# Editing a minibinder against a histidine phosphatase family protein

Here is our target, a histidine phosphatase family protein from a Bacillota bacterium, or possibly one domain of it: MLGELWKKGNLALKESLRVFLVRHGETPWNARGLYQGHSNIPLNNMGRQQARVAAQKMMAEGISHIYTSDLRRARETAAIIQEQVGCKRVTTLENLRELNFGAWEGLTFGAIQEKYPQLAQCLLTRPEKVIPPGGEDVSTLSDRIKKSWNDIILHNSTGTIAVVTHAGPIRILLGHWLNRGSGAFWNISLPHGGIIYVSFPTGGGYPKTLIINV

And here is the 70-residue minibinder we began with: MSEEIEEELKREAREEAEEILRRFGLDPKITNMQIGPHPNPDDPSTTTYTVRIDFDDPDLVIIFTFEVPN

This is the structural model for those sequences.
């Protein structure tokens, strides 16, 4: 009786929104270990291939709308996905950008560690507390990512969509969807071109299913 | 009582994961399953259970949530 009631409740919840969350493909700065943030670096050849592999995984899923960060690496990834899945609608959202790393953009972690040793130590232990000089804090990133997500679900109560963005935004969304801080997901592997699938019951809310690295 | 609920939820999660893996053309082996309740502040009449499934592919994780009436 109890098992039938909860099973019926979960099975009776209609899966209304399916989301394919995609990390952009590799760039030359990723290959060199450089922080990128708002620096507008294009994909390299490996990044284009990673985007093609991601598109192949989603080809049969009926994606009707692609949302993307306006940064070039994300837009190029989204364009490759759009071409292969045959999606006619792409929306660019500035609020899906990576964290603004300010003065750290173009630096390796080693160079940051030399110039900003206390902040670099903080980045290793409490990354959510670090504010790069001239950049943005994680709470600002979190607020704008949540606003972007709210805009997306206002226009997508049902169906299947893709969201192409960056590692920081993905971790924010995971924390938001699972009602946890983004720090709980810092140790999850997020390869370039990697896909997270998530489904929501009608009207959004707490996700029903989440698959990390489909 | 909560042990019965959690074991039933694990069984359901395994069935759902197998169906989803077939849909995505994946065939990894399950290596671990963890379940835990979370209070649902948006709906205090239910408890949300999260089931995490890990596989022999260390990058793959499947997470299900179940809302169970209190």
């Amino acid at each position: 009786m109890l098992g039938e009631l909860w099973k019926k409740g979960n099975l009776a919840l209609k899966e209304s929104l399916r989301v394919f969350l995609v990390r952009h493909g590799e760039t030359p700065w990723n290959a060199r270990g450089l922080y990128q943030g708002h620096s507008n670096i294009p994909l390299n050849n490996m990044g284009r291939q990673q985007a093609r592999v991601a598109a192949q995984k989603m080809m049969a899923e009926g994606i009707s709308h692609i949302y993307t960060s306006d940064l070039r690496r994300a837009r190029e990834t989204a364009a490759i996905i759009q071409e292969q899945v045959g999606c006619k609608r792409v929306t660019t959202l500035e609020n899906l950008r990576e964290l603004n790393f300010g003065a750290w953009e173009g630096l390796t972690f080693g160079a940051i560690q030399e110039k900003y040793p206390q902040l670099a130590q903080c980045l290793l232990t409490r990354p959510e507390k670090v504010i790069p000089p001239g950049g943005e804090d994680v709470s600002t990133l979190s607020d704008r990512i949540k606003k972007s997500w709210n805009d997306i679900i206002l226009h997508n109560s049902t169906g299947t969509i893709a969201v192409v963005t960056h590692a920081g935004p993905i971790r924010i969304l995971l924390g938001h969807w699972l009602n946890r801080g983004s720090g709980a997901f810092w140790n999850i592997s997020l390869p370039h071109g990697g896909i997270i699938y998530v489904s929501f019951p009608t009207g959004g809310g707490y996700p029903k299913t989440l698959i990390i690295n489909v | 009582m909560s042990e019965e609920i959690e074991e039933e939820l694990k069984r359901e999660a395994r069935e759902e994961a197998e169906e989803i893996l077939r849909r995505f053309g994946l065939d990894p082996k399950i290596t671990n399953m963890q379940i835990g309740p979370h209070p649902n502040p948006d709906d205090p009449s239910t408890t949300t259970y999260t089931v995490r499934i890990d596989f022999d592919d260390p990058d793959l994780v499947i997470i299900f949530t179940f809302e169970v009436p209190n």

The site lay along the target's C-terminal strand. The binder's third strand paired with it, V61, I63 and T65 making backbone hydrogen bonds to target I212, L210 and K208. The binder's first helix rested on target W6, F20, I211 and V214.

Every structure and outcome here was computed, and none was measured. Each step edited the best design so far, which I'll call the parent sequence.

## I62->M

We began in the third strand, where binder I62 lay against target I211. With methionine there, the design was expected to bind about equally well. M62 kept that contact, suggesting that either hydrophobic side chain could serve. The parent sequence stayed unchanged.

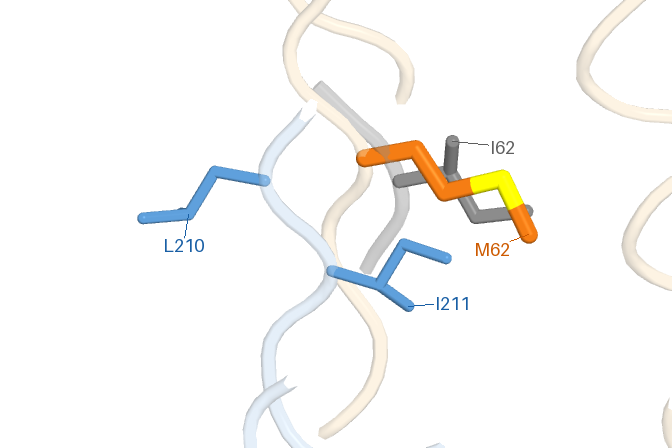
I62->M is shown with the old side chain gray, the new one orange, and target L210 and I211 blue. These views use one predicted model apiece and draw its polar contacts as dashes; the text counts only contacts that most of the models share.

## L60->K

Binder L60, in a loop, only brushed target I211, I212 and N213. The lysine variant was expected to be a weaker binder and was dropped. K60 hydrogen-bonded to the backbone of target N213 and binder F66 reached target L11, but binder D59 stopped packing against N213. Perhaps the new contacts did not repay disturbing the loop.

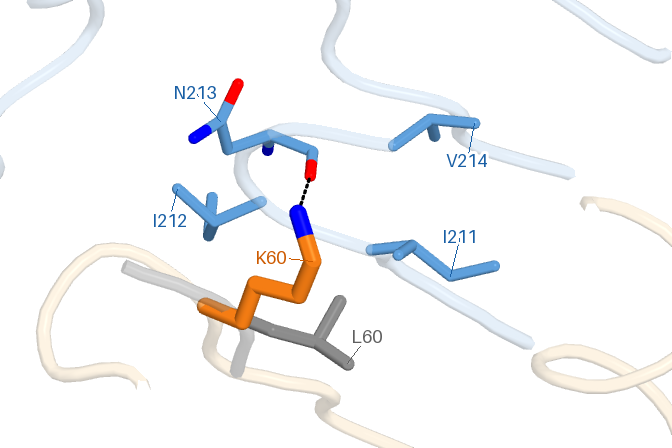
L60->K appears beside target I211, I212, N213 and V214.

## T65->I

Besides pairing with target K208, binder T65 touched target Y206 and hydrogen-bonded to the backbone of P207. Isoleucine gave what was expected to be a stronger binder, and this became the parent sequence.

I65 kept the strand pairing and settled against target P207 and L210. The pose shifted: binder I63 reached target L178, binder T48 left target Y206 to hydrogen-bond with R180, and binder R52 bonded to the backbone of target N187. Isoleucine shares threonine's strand-friendly branching, and its wholly nonpolar side chain probably suited this patch better.

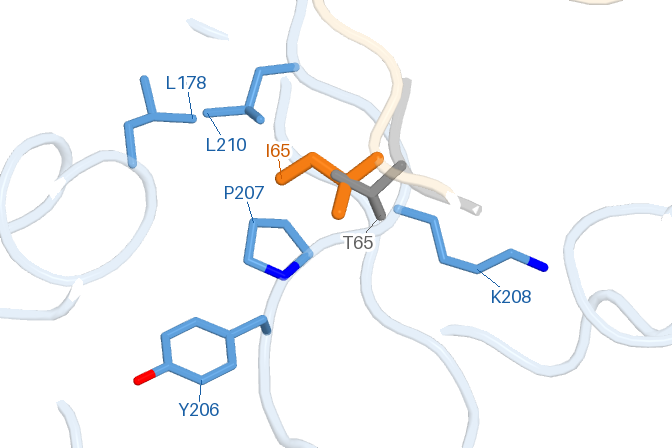
T65->I is drawn with target L178, Y206, P207, K208 and L210.

## M33->I

Over in the first strand, binder M33 had no lasting target contact. Expected binding hardly moved with isoleucine, which also stayed clear of the target. Methionine remained.

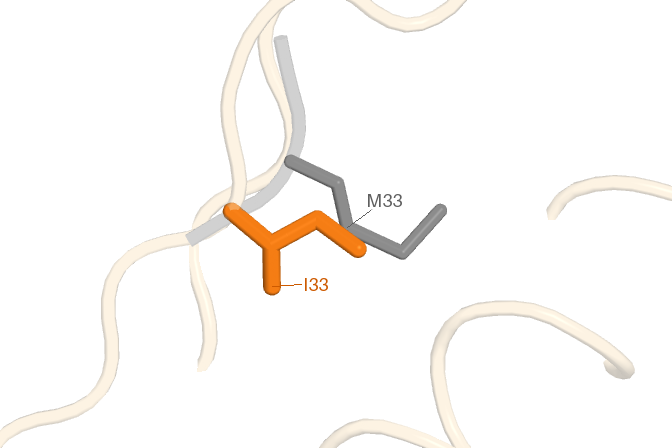
M33->I is shown with no target residue near enough to draw.

## N32->D

Its neighbor, binder N32, also lay off the interface. The aspartate variant was expected to be neither stronger nor weaker and was set aside. The added charge found no target partner, which may be why it mattered little.

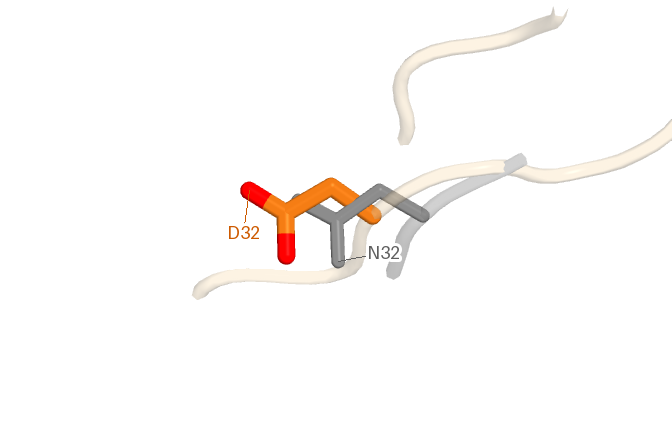
N32->D appears without any target residue in drawing range.

## I62->Y

This step returned to binder I62, on target I211, with an aromatic ring. Predicted binding stayed about level, so isoleucine was retained. Y62 covered target T209 as well as I211, but the pose shifted, adding packing elsewhere while breaking the hydrogen bonds from binder T48 and R52. Gains and losses may have canceled.

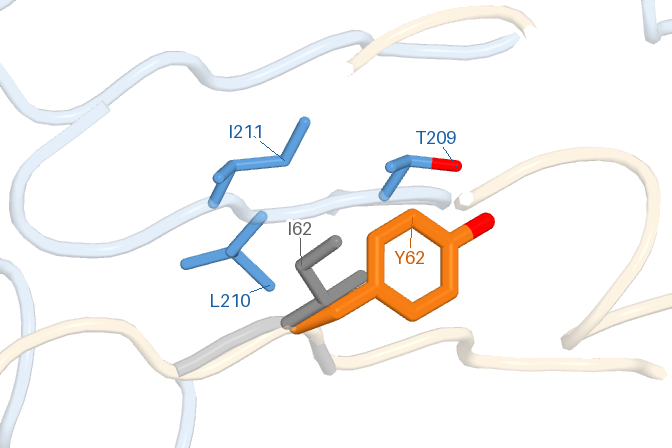
I62->Y is seen with target T209, L210 and I211.

## E12->R and I65->T

In the parent sequence, helix residue E12 had no steady partner, while binder I65 lay against target P207 and L210. With both edited, the design was expected to be a much weaker binder, and it was discarded.

R12 leaned on target W6, T65 traded its packing for a hydrogen bond to target P207's backbone, and the shifted pose cost binder T48 its bond to target R180. Given the earlier step at position 65, losing isoleucine probably contributed, although arginine's share was not isolated.

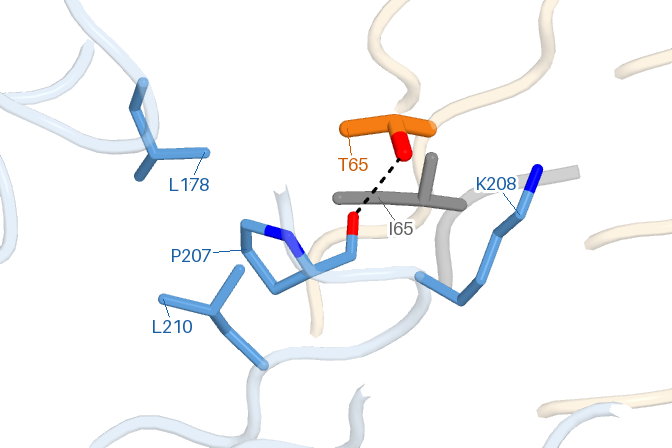
I65->T is shown among target L178, P207, K208 and L210.

## F24->Y and F66->M

Binder F24, in the helix, rested on target V214, whereas binder F66, in the third strand, held no steady contact. The edited design was expected to be a comparable binder, and neither edit was kept. Y24 merely grazed target E61 and I211, and M66 stayed unengaged.

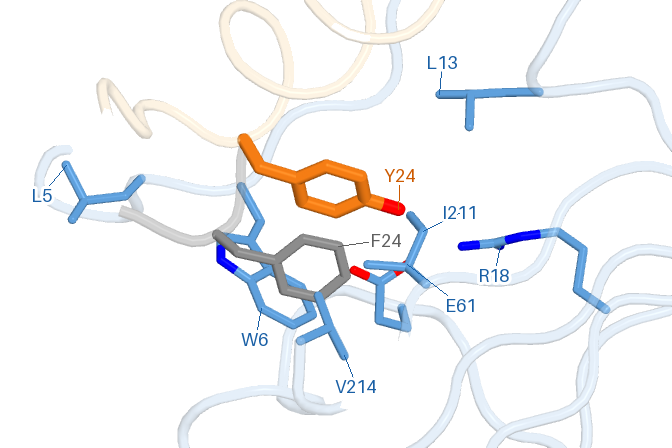
F24->Y is drawn with target residues including R18, E61, I211 and V214.

## I20->L and V61->Q

Binder I20 touched target I211 from the helix, and binder V61 both paired with and packed against target I212. Together, the edits were expected to make a stronger binder, and both entered the parent sequence.

L20 and Q61 kept those same contacts. Elsewhere, binder F24 gained target Y197, while binder R52 and D59 lost hydrogen bonds to target N187 and S189. These contacts don't readily explain the gain, and neither edit can claim it alone.

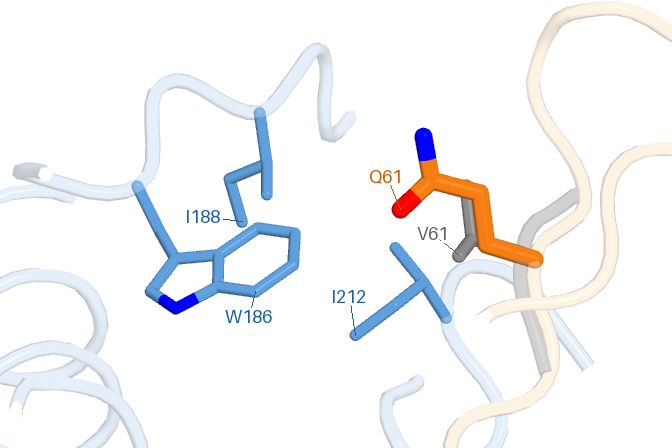
V61->Q appears with target W186, I188 and I212.

## I5->L

Early in the helix, binder I5 lacked a steady target contact. Leucine left expected binding much the same and was not adopted. L5 only skimmed target W6, and binder T48 came against target R180, apparently adding little.

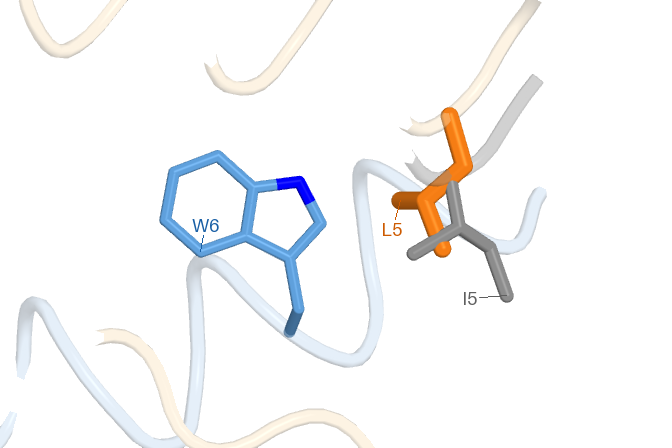
I5->L is shown near target W6.

## I63->N

Binder I63 paired with target L210 and nestled against L178, W186 and L210. With asparagine, a weaker binder was expected, so isoleucine stayed. N63 kept the backbone bond and both leucine contacts but lost W186. A polar amide probably sat poorly among these nonpolar groups.

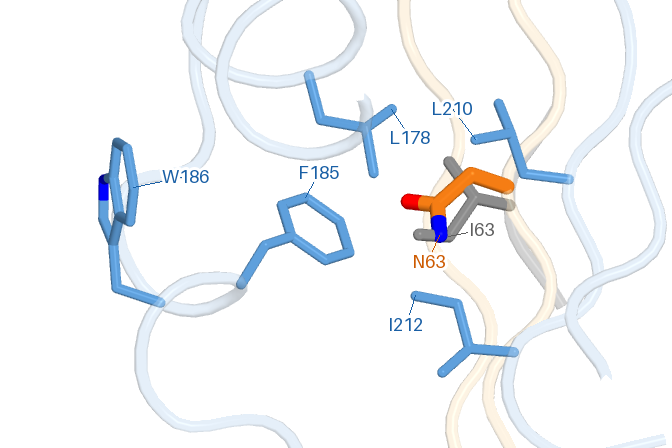
I63->N is drawn among target L178, F185, W186, L210 and I212.

## I65->L

Binder I65 now touched target P207 and paired with K208. The leucine variant was expected to bind about as strongly and was not carried forward. L65 kept only the backbone bond, so nonpolar character may have mattered more here than that particular proline contact.

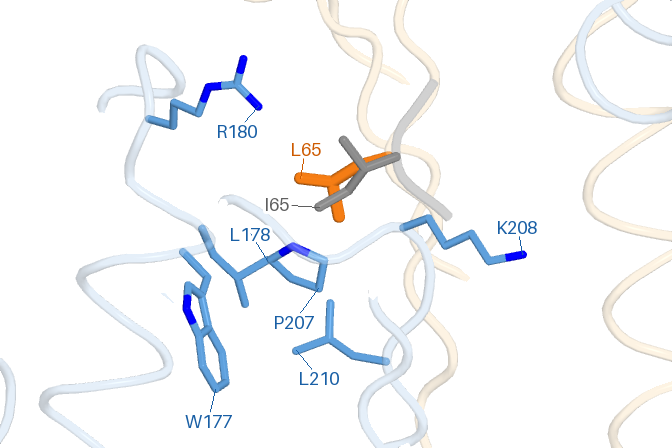
I65->L appears with target W177, L178, R180, P207, K208 and L210.

## E15->A

Binder E15, in the helix, had no regular target partner. Alanine made little difference to predicted binding, and glutamate stayed. A15 was equally unengaged, although binder T48 met target R180, so this charge seemed dispensable.

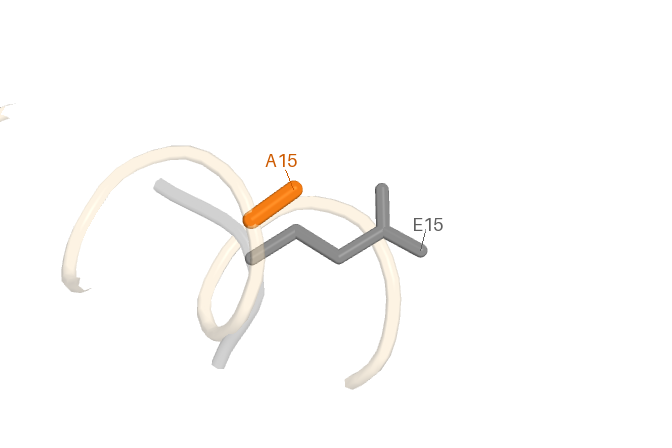
Binder E15->A is shown with no target residue close enough to include.

## I5->L and D59->E

Binder I5 still lacked a partner, while binder D59, in a loop, touched target N213 and made a backbone hydrogen bond to it. This pair was expected to give a similar binder and was left behind. L5 held no steady contact, and E59 still touched and hydrogen-bonded to N213, apparently doing much the same job.

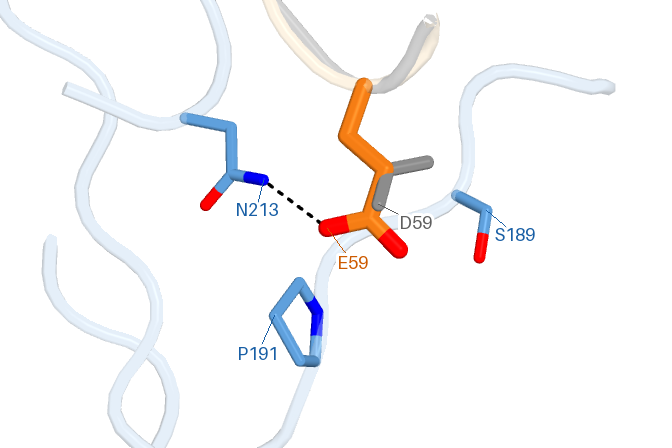
D59->E is seen beside target S189, P191 and N213.

## T50->L and R52->Y

In the second strand, binder T50 had no stable contact, and binder R52 lay on target W186. Expected binding was essentially unchanged by the edits, and the parent sequence stood. Both new residues only brushed target L178, probably too lightly to help.

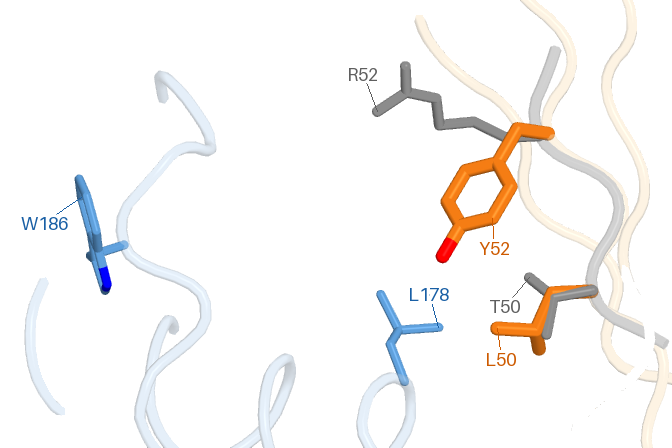
T50->L and R52->Y are drawn with target L178 and W186.

## I63->S

Here serine replaced binder I63, which lay against target L178, W186 and L210. The result was expected to be a far weaker binder and was rejected. S63 retained only the backbone bond to L210. Small and polar, serine lost even the packing that asparagine had preserved, which likely explained the larger penalty.

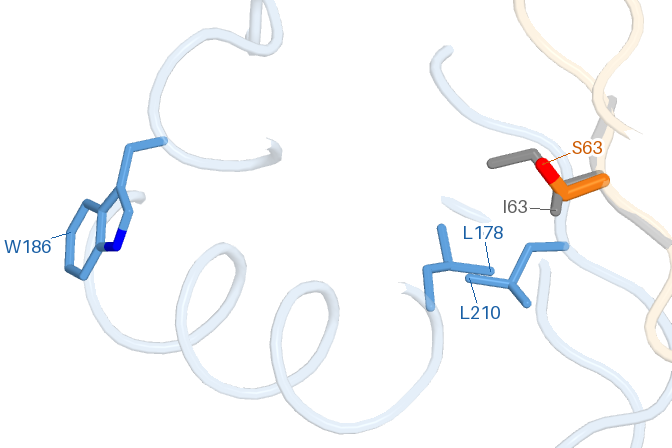
I63->S is shown with target L178, W186 and L210.

## I20->L, V61->Q and T65->I together

The best design carried these three edits and was expected to be a far stronger binder than the starting one. Its sequence was: MSEEIEEELKREAREEAEELLRRFGLDPKITNMQIGPHPNPDDPSTTTYTVRIDFDDPDLQIIFIFEVPN

Its interface was modeled with confidence and included salt bridges from binder E12, R23 and E67 to target K7, E15 and R180, respectively.

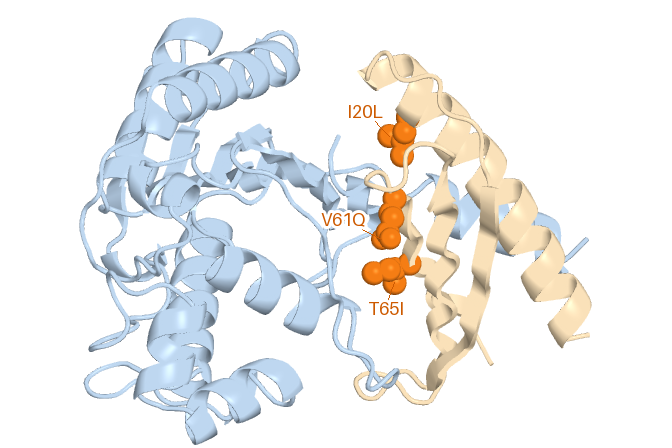
The whole final complex shows the target in pale blue, the binder in pale orange, and the side chains changed from the start as orange spheres.

So what did this target want? The predictions favored a strand paired through binder positions 61, 63 and 65, with a substantial hydrophobic side chain at 63 against target L178, W186 and L210, and isoleucine or leucine at 65. Binder position 62 accepted isoleucine, methionine or tyrosine over target I211. Glutamine at 61 and leucine at 20 were favored as a pair, with binder F24's ring covering target F20, Y197, I211 and V214.

The predictions argued against lysine at binder position 60 and, above all, against small polar side chains at 63 or 65, even when the backbone pairing survived.